A phenylalanine on a loop, with an arginine and a histidine close by, marks this site on the inorganic pyrophosphatase of an unclassified Butyrivibrio. The binder is a 118-residue nanobody, and both chains are numbered sequentially, without an antibody scheme.

Target: MRKEHRDPDYSDIIGKLVNCKMDRPLGSTHPRFPQMVYPVNYGYVEGIFAGDGAEQDIYLLGINEPVEEYFGRVVAVYHRLNDNEDKWIVVPDGYEITEKEILDQISFQERFFEGELYM

Starting nanobody: QVQLVESGGGLVQAGGSLRLSCAASGSISLIYYMGWYRQAPGKERELVAAILSENGAKYYADSVKGRFTISRDNAKNTVYLQMNSLKPEDTAVYYCAAELKRTGKEYWGQGTQVTVSS

Folding the sequences together gives this model.
Amino acid sequence: MRKEHRDPDYSDIIGKLVNCKMDRPLGSTHPRFPQMVYPVNYGYVEGIFAGDGAEQDIYLLGINEPVEEYFGRVVAVYHRLNDNEDKWIVVPDGYEITEKEILDQISFQERFFEGELYM
Amino acid sequence: QVQLVESGGGLVQAGGSLRLSCAASGSISLIYYMGWYRQAPGKERELVAAILSENGAKYYADSVKGRFTISRDNAKNTVYLQMNSLKPEDTAVYYCAAELKRTGKEYWGQGTQVTVSS
């Protein structure tokens, strides 16, 4: 009876300190898509793997310059309904951010998917 | 670790239409973009259209803009190339391709022949 599967449970993820590497630093583009500029730092958590074996994707918010690596706190998870994929929201430890601020900042990419933010 | 299965090629008259499909399976969360390349006899392989998996951004070669449309069905992990107003110079083997994020590794389909008769 301890398992009732309604919504995902992120209680052991939110609040976690993680080391992130940015494969798409703020301001970066891919040569194939030069008009698509990443307006935030986007990357992954070193050493933590999603269910398909890829390292866990993250948005690093609250840092307004490009970085290659950052140690920060997970404050939210964006759960995409279409492909059942999670994106972790990482900020500097102690940085306060609202749901609206998160959703506004990730919309450049997440507007193409349906998802829910968990804080 | 990605498998790509193509379909939809064939023979068509100039001015006609074809729709190519490419279904992806395997480690699909690793895919950065999927796209269509073509190679005509005696020419180098060229990118025709691509779609970015993370946000749906699209690329088209100048020679196909306004005639070809790339699209994606996220539920089926399938990319389509709708080819309208076909010209004899569109005759080529068309290849579906995927590029993985981080490593840049490429996966390719077997290719499908599109022949446009005048």

That phenylalanine, the target's Phe33, initially meets the binder's Tyr33 and Leu52. Each round makes substitutions in the incumbent, the best binder so far. All structures and outcomes here come from computation, and none from experiment.

## Round 1: positions 54 and 55

CDR2 receives isoleucine in place of Glu54 and serine in place of Asn55. The glutamate forms salt bridges with target Arg80 and Lys87; the asparagine touches target Met36, Gln109 and Phe112. Relative to the incumbent, this variant is predicted to bind worse. No reliable pose emerges, but isoleucine cannot form salt bridges, a plausible cost.

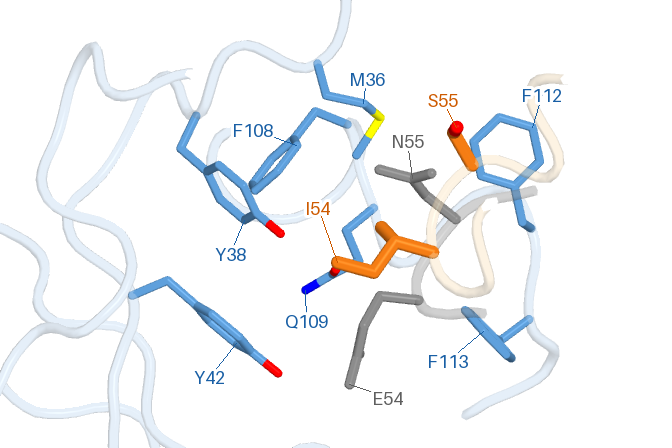
Isoleucine at 54 and serine at 55 (old side chains gray, new orange), with target Met36, Tyr42 and Gln109 in blue. The close-ups each come from a single predicted structure, whose polar contacts are dashed; the text counts only contacts that most of the models share.

## Round 2: positions 29 and 56

Next come asparagine in place of Ser29, a CDR1 residue resting on target Asp52, and tyrosine in place of Gly56, which lacks steady contacts. Predicted binding is stronger, making this the incumbent. Asn29 hydrogen-bonds to Asp52 and Tyr56 lies against target Phe112, while binder Ala50 and Tyr59 now reach target Phe33. Either substitution could be responsible.

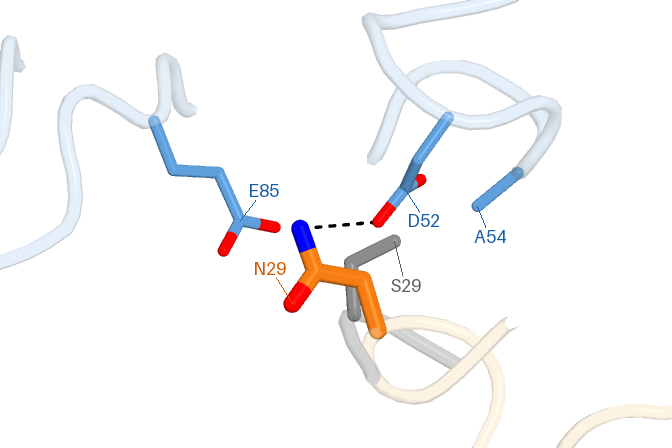
Asparagine in place of Ser29, with target Asp52 and Glu85.

## Round 3: positions 29, 30 and 54

This round puts serine in place of Asn29, arginine in place of Leu30 and serine in place of Glu54. The original residues' target partners include Asp52, Ala54 and Lys87, respectively. Modelled binding strength seems lower than the incumbent's. The pose is uncertain, though losing Glu54's charge may again matter.

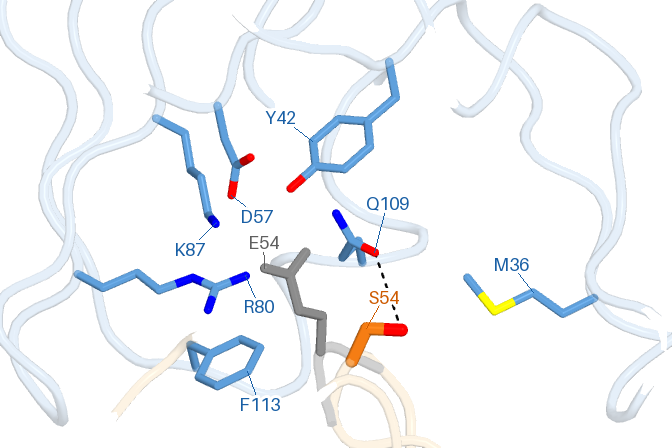
Serine in place of Glu54, with target Arg80 and Lys87.

## Round 4: positions 29, 50 and 59

The variant has arginine in place of Asn29, tyrosine in place of Ala50 and methionine in place of Tyr59. Asn29 bonds to target Asp52; the two CDR2 residues touch target Phe33. The predicted takeaway is that binding deteriorates. Without a dependable pose, crowding near Phe33 is only a guess.

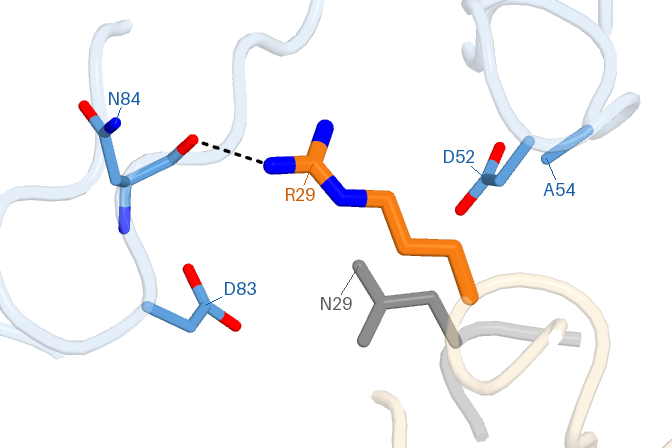
Arginine in place of Asn29, with target Asp52 and Asp83.

## Round 5: positions 51 and 102

Valine in place of Ile51, which grazes target Phe33, accompanies lysine in place of Arg102. That CDR3 arginine pairs with target Asp23 and Asp57 and leans on Tyr44. The variant is predicted to be a far worse binder. Its placement is unresolved; lysine keeps the charge but may not span two aspartates as arginine's broad tip does.

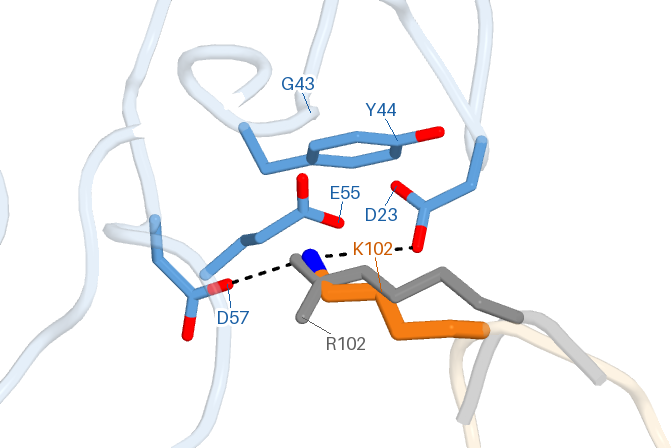
Lysine in place of Arg102, with target Asp23, Tyr44 and Asp57.

## Round 6: positions 29 and 102

Two partners of the target's aspartates change, with serine in place of Asn29 and phenylalanine in place of Arg102. Relative to the incumbent, the variant is expected to bind far worse. No trustworthy pose results, and an uncharged ring presumably cannot make up for arginine's salt bridges.

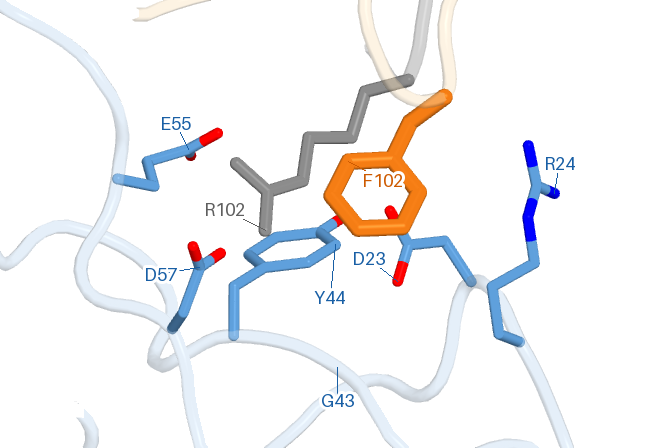
Phenylalanine in place of Arg102, overlaid on the earlier pose, with target Asp23 and Asp57.

## Round 7: positions 53 and 101

Glycine in place of Ser53, which brushes target Phe113, joins tyrosine in place of Lys101, a CDR3 salt-bridge partner of target Asp57. Computed binding is much weaker, with no settled pose. Lost charge, a looser CDR2 or both could be responsible.

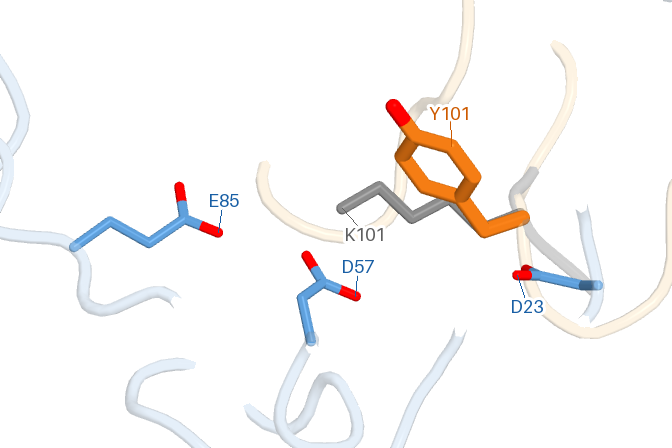
Tyrosine in place of Lys101, overlaid on the earlier pose, with target Asp57.

## Round 8: positions 32 and 59

This variant carries serine in place of Tyr32 and phenylalanine in place of Tyr59. Tyr32 hydrogen-bonds to target Arg24 and Tyr38 and touches His30; Tyr59 meets target Phe33. Predicted binding strength seems lower. Phe59 keeps that contact and adds target Gln35, but Ser32 holds nothing steadily, so the missing CDR1 ring is the likelier cause.

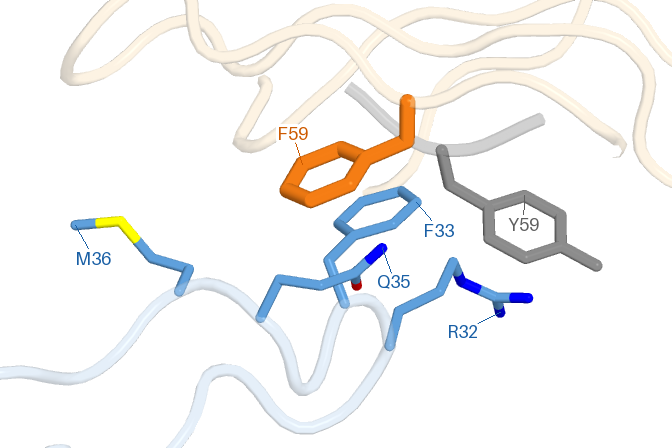
Phenylalanine in place of Tyr59, with target Phe33 and Gln35.

## Round 9: positions 30 and 52

Alanine goes in place of both Leu30, which contacts target Ala54, and Leu52, which contacts target Phe33. The takeaway is that predicted binding improves greatly, and both are carried forward. Ala30 only skims the target, Ala52 still meets Phe33, and binder Asn29 gains a backbone hydrogen bond to target Asp52. Smaller side chains may let the loops settle closer, although hydrogen bonds to target Arg24 and Arg32 disappear.

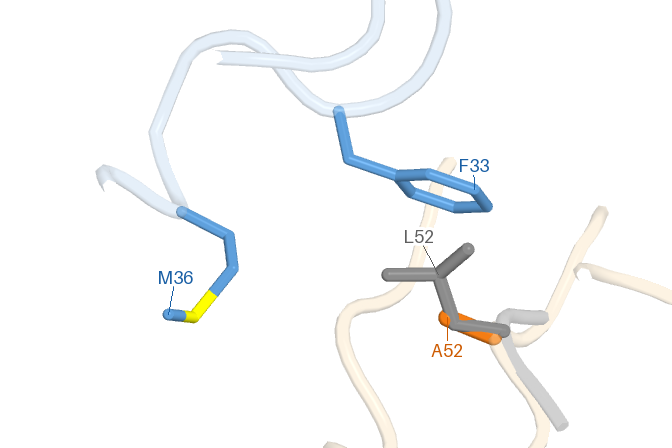
Alanine in place of Leu52, with target Phe33 and Met36.

## Round 10: positions 33, 51 and 53

The substitutions are asparagine in place of Tyr33, valine in place of Ile51 and isoleucine in place of Ser53. Tyr33 lies against target His30, Arg32 and Phe33; the others hardly reach the target. The variant is modelled as a far better binder and becomes the incumbent. Asn33 hydrogen-bonds to Arg32, which binder Ala50 and Tyr59 now also touch. The smaller polar residue may make room for that arginine, though Val51 and Ile53, still peripheral, could help shape CDR2.

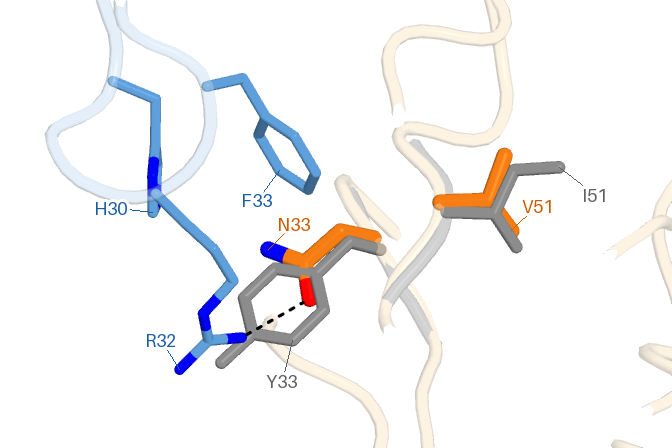
Asparagine at 33 and valine at 51, with target His30, Arg32 and Phe33.

## Round 11: positions 51, 52 and 55

CDR2 takes leucine in place of Val51, serine in place of Ala52 and threonine in place of Asn55. The first two sit by target Phe33; Asn55 hydrogen-bonds to target Tyr38 and Gln109. Relative to the incumbent, predicted binding is far worse. Thr55 touches both without those bonds, and binder Glu54 loses its bridge to target Arg80, suggesting a disrupted polar network.

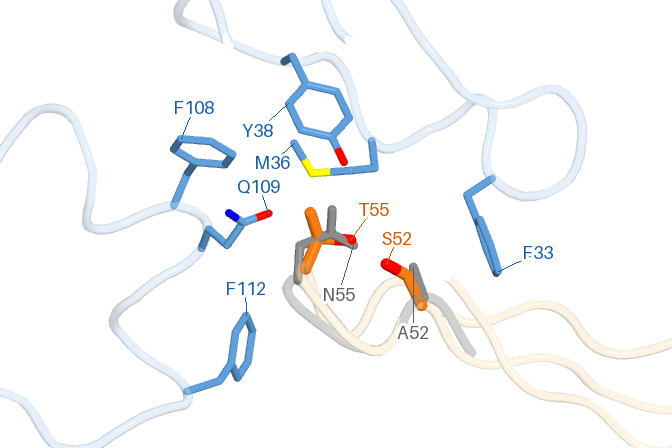
Threonine at 55 and serine at 52, with target Phe33, Tyr38 and Gln109.

## Round 12: positions 28 and 52

Phenylalanine in place of Ile28, which makes a backbone hydrogen bond with target Asp52, comes with asparagine in place of Ala52, beside target Phe33. Computed binding is much weaker. The backbone bond vanishes, as does binder Tyr32's bond to target Tyr38. Asn52 still touches Phe33, but the added bulk may displace neighbours.

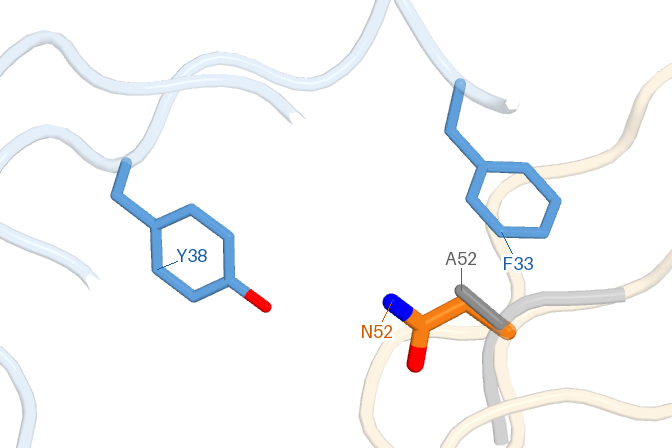
Asparagine in place of Ala52, with target Phe33 and Tyr38.

## Round 13: positions 57, 59 and 106

This round brings tryptophan in place of Ala57, aspartate in place of Tyr59 and threonine in place of Glu106. Ala57 touches target Phe33 and Met36; Tyr59 rests on target Arg32, with which Glu106 forms a salt bridge. The predicted takeaway is that binding deteriorates sharply. Trp57 adds target Gln35, but Arg32 loses contacts with binder positions 33, 50, 59 and 106, probably the larger effect.

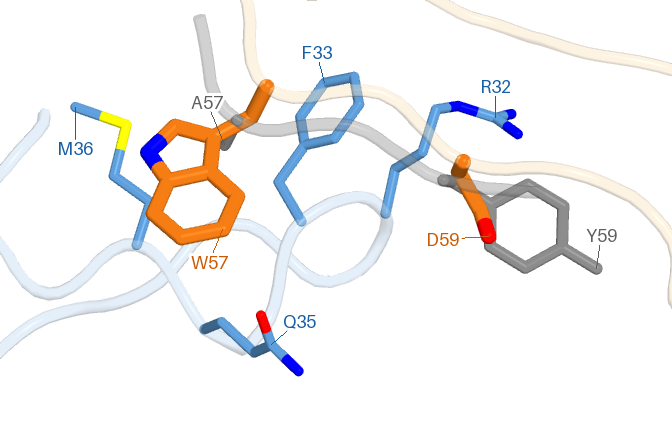
Tryptophan at 57 and aspartate at 59, with target Arg32, Phe33 and Gln35.

## Round 14: positions 33, 51 and 101

Leucine in place of Asn33, alanine in place of Val51 and arginine in place of Lys101 arrive together. The originals respectively bond to target Arg32, graze Phe33 and pair with Asp57. The variant is predicted to be a far worse binder. No reliable pose separates the causes, though leucine's side chain cannot hydrogen-bond.

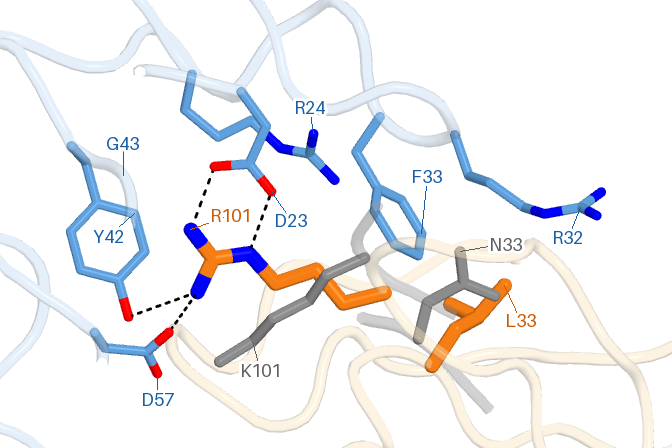
Arginine at 101 and leucine at 33, with target Arg32 and Asp57.

## Round 15: positions 32, 33 and 53

Next are proline in place of Tyr32, glutamate in place of Asn33 and valine in place of Ile53. Tyr32 and Asn33 hydrogen-bond to target Tyr38 and Arg32, respectively; Ile53 brushes target Phe113. Relative to the incumbent, the variant is expected to bind far worse. Its pose is uncertain, but proline removes a well-connected ring and may distort CDR1.

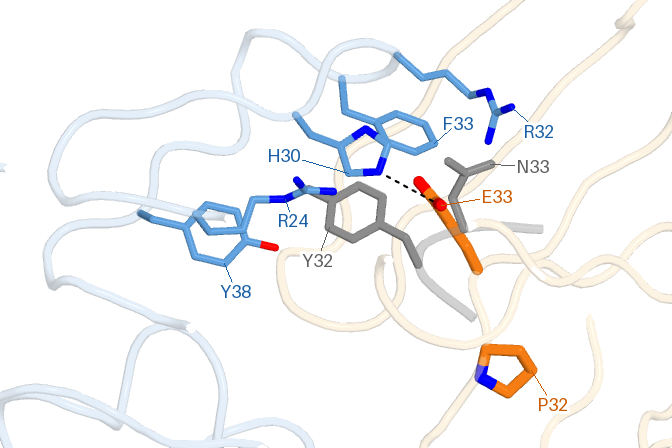
Glutamate at 33 and proline at 32, with target Arg24, Arg32 and Tyr38.

## Round 16: positions 33, 54 and 101

The variant has glutamate in place of Asn33, valine in place of Glu54 and aspartate in place of Lys101. The original residues' target partners include Arg32, Lys87 and Asp57, respectively. Modelled binding is much weaker, without a dependable pose. Valine cannot form salt bridges, and Asp101 may repel the target's Asp57.

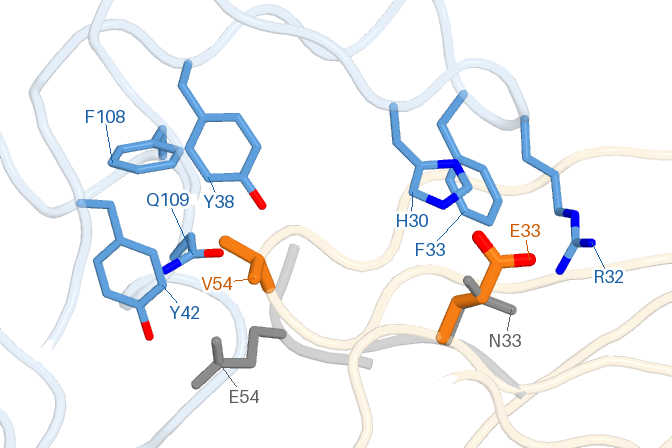
Valine at 54 and glutamate at 33, overlaid on the earlier pose, with target Arg32 and Tyr42.

## Round 17: positions 59 and 101

Phenylalanine in place of Tyr59, which touches target Arg32 and Phe33, accompanies tyrosine in place of Lys101, the partner of target Asp57. Predicted binding strength seems lower. Phe59 keeps both contacts, while Tyr101 trades the salt bridge for contact with target Arg24 and Tyr42. That trade, along with hydrogen bonds lost by binder Ile28 and Tyr32, may explain the decline.

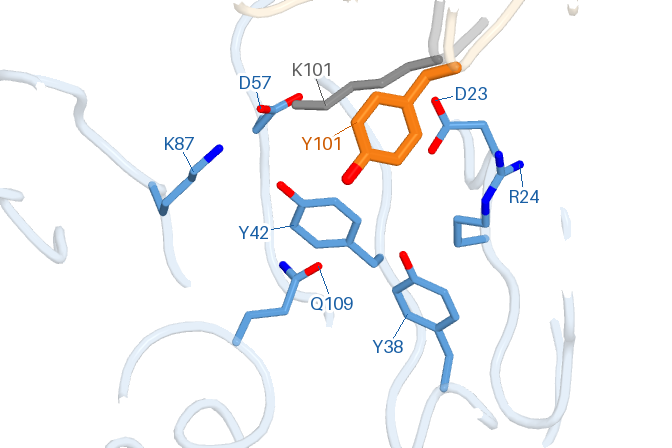
Tyrosine in place of Lys101, with target Arg24, Tyr42 and Asp57.

## What this target wants

The best design comes from round 10 and is predicted to bind far better than the start. It carries Asn29, Ala30, Asn33, Val51, Ala52, Ile53 and Tyr56.

Final nanobody: QVQLVESGGGLVQAGGSLRLSCAASGSINAIYNMGWYRQAPGKERELVAAVAIENYAKYYADSVKGRFTISRDNAKNTVYLQMNSLKPEDTAVYYCAAELKRTGKEYWGQGTQVTVSS

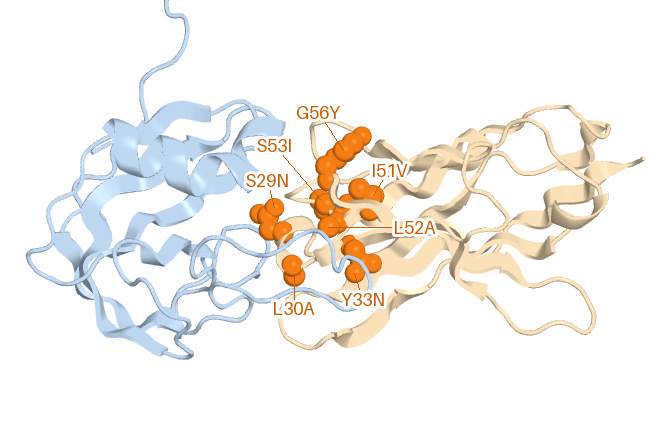
The final complex, with target pale blue, binder pale orange and side chains that differ from the start as orange spheres.

No substitution is tested alone, so each preference is an inference. Around the target's Arg32 and Phe33, the predictions favor a compact polar Asn33, small Ala50 and Ala52, aromatic rings at 32 and 59, and acidic Glu99 and Glu106. For the target's aspartates, they favor Arg102 and Lys101 facing Asp23 and Asp57, and hydrogen bonds to Asp52 from Ile28 and Asn29, beside a small Ala30. In CDR2, they favor Glu54 paired with target Arg80 and Lys87, Asn55 bonded to target Tyr38 and Gln109, and Tyr56 against target Phe112.

They disfavor variants that remove the charges at binder positions 54, 101, 102 or 106, drop the ring at 32, or enlarge Ala52. Even charge-preserving swaps at 101 and 102 appear only in variants predicted to bind far worse.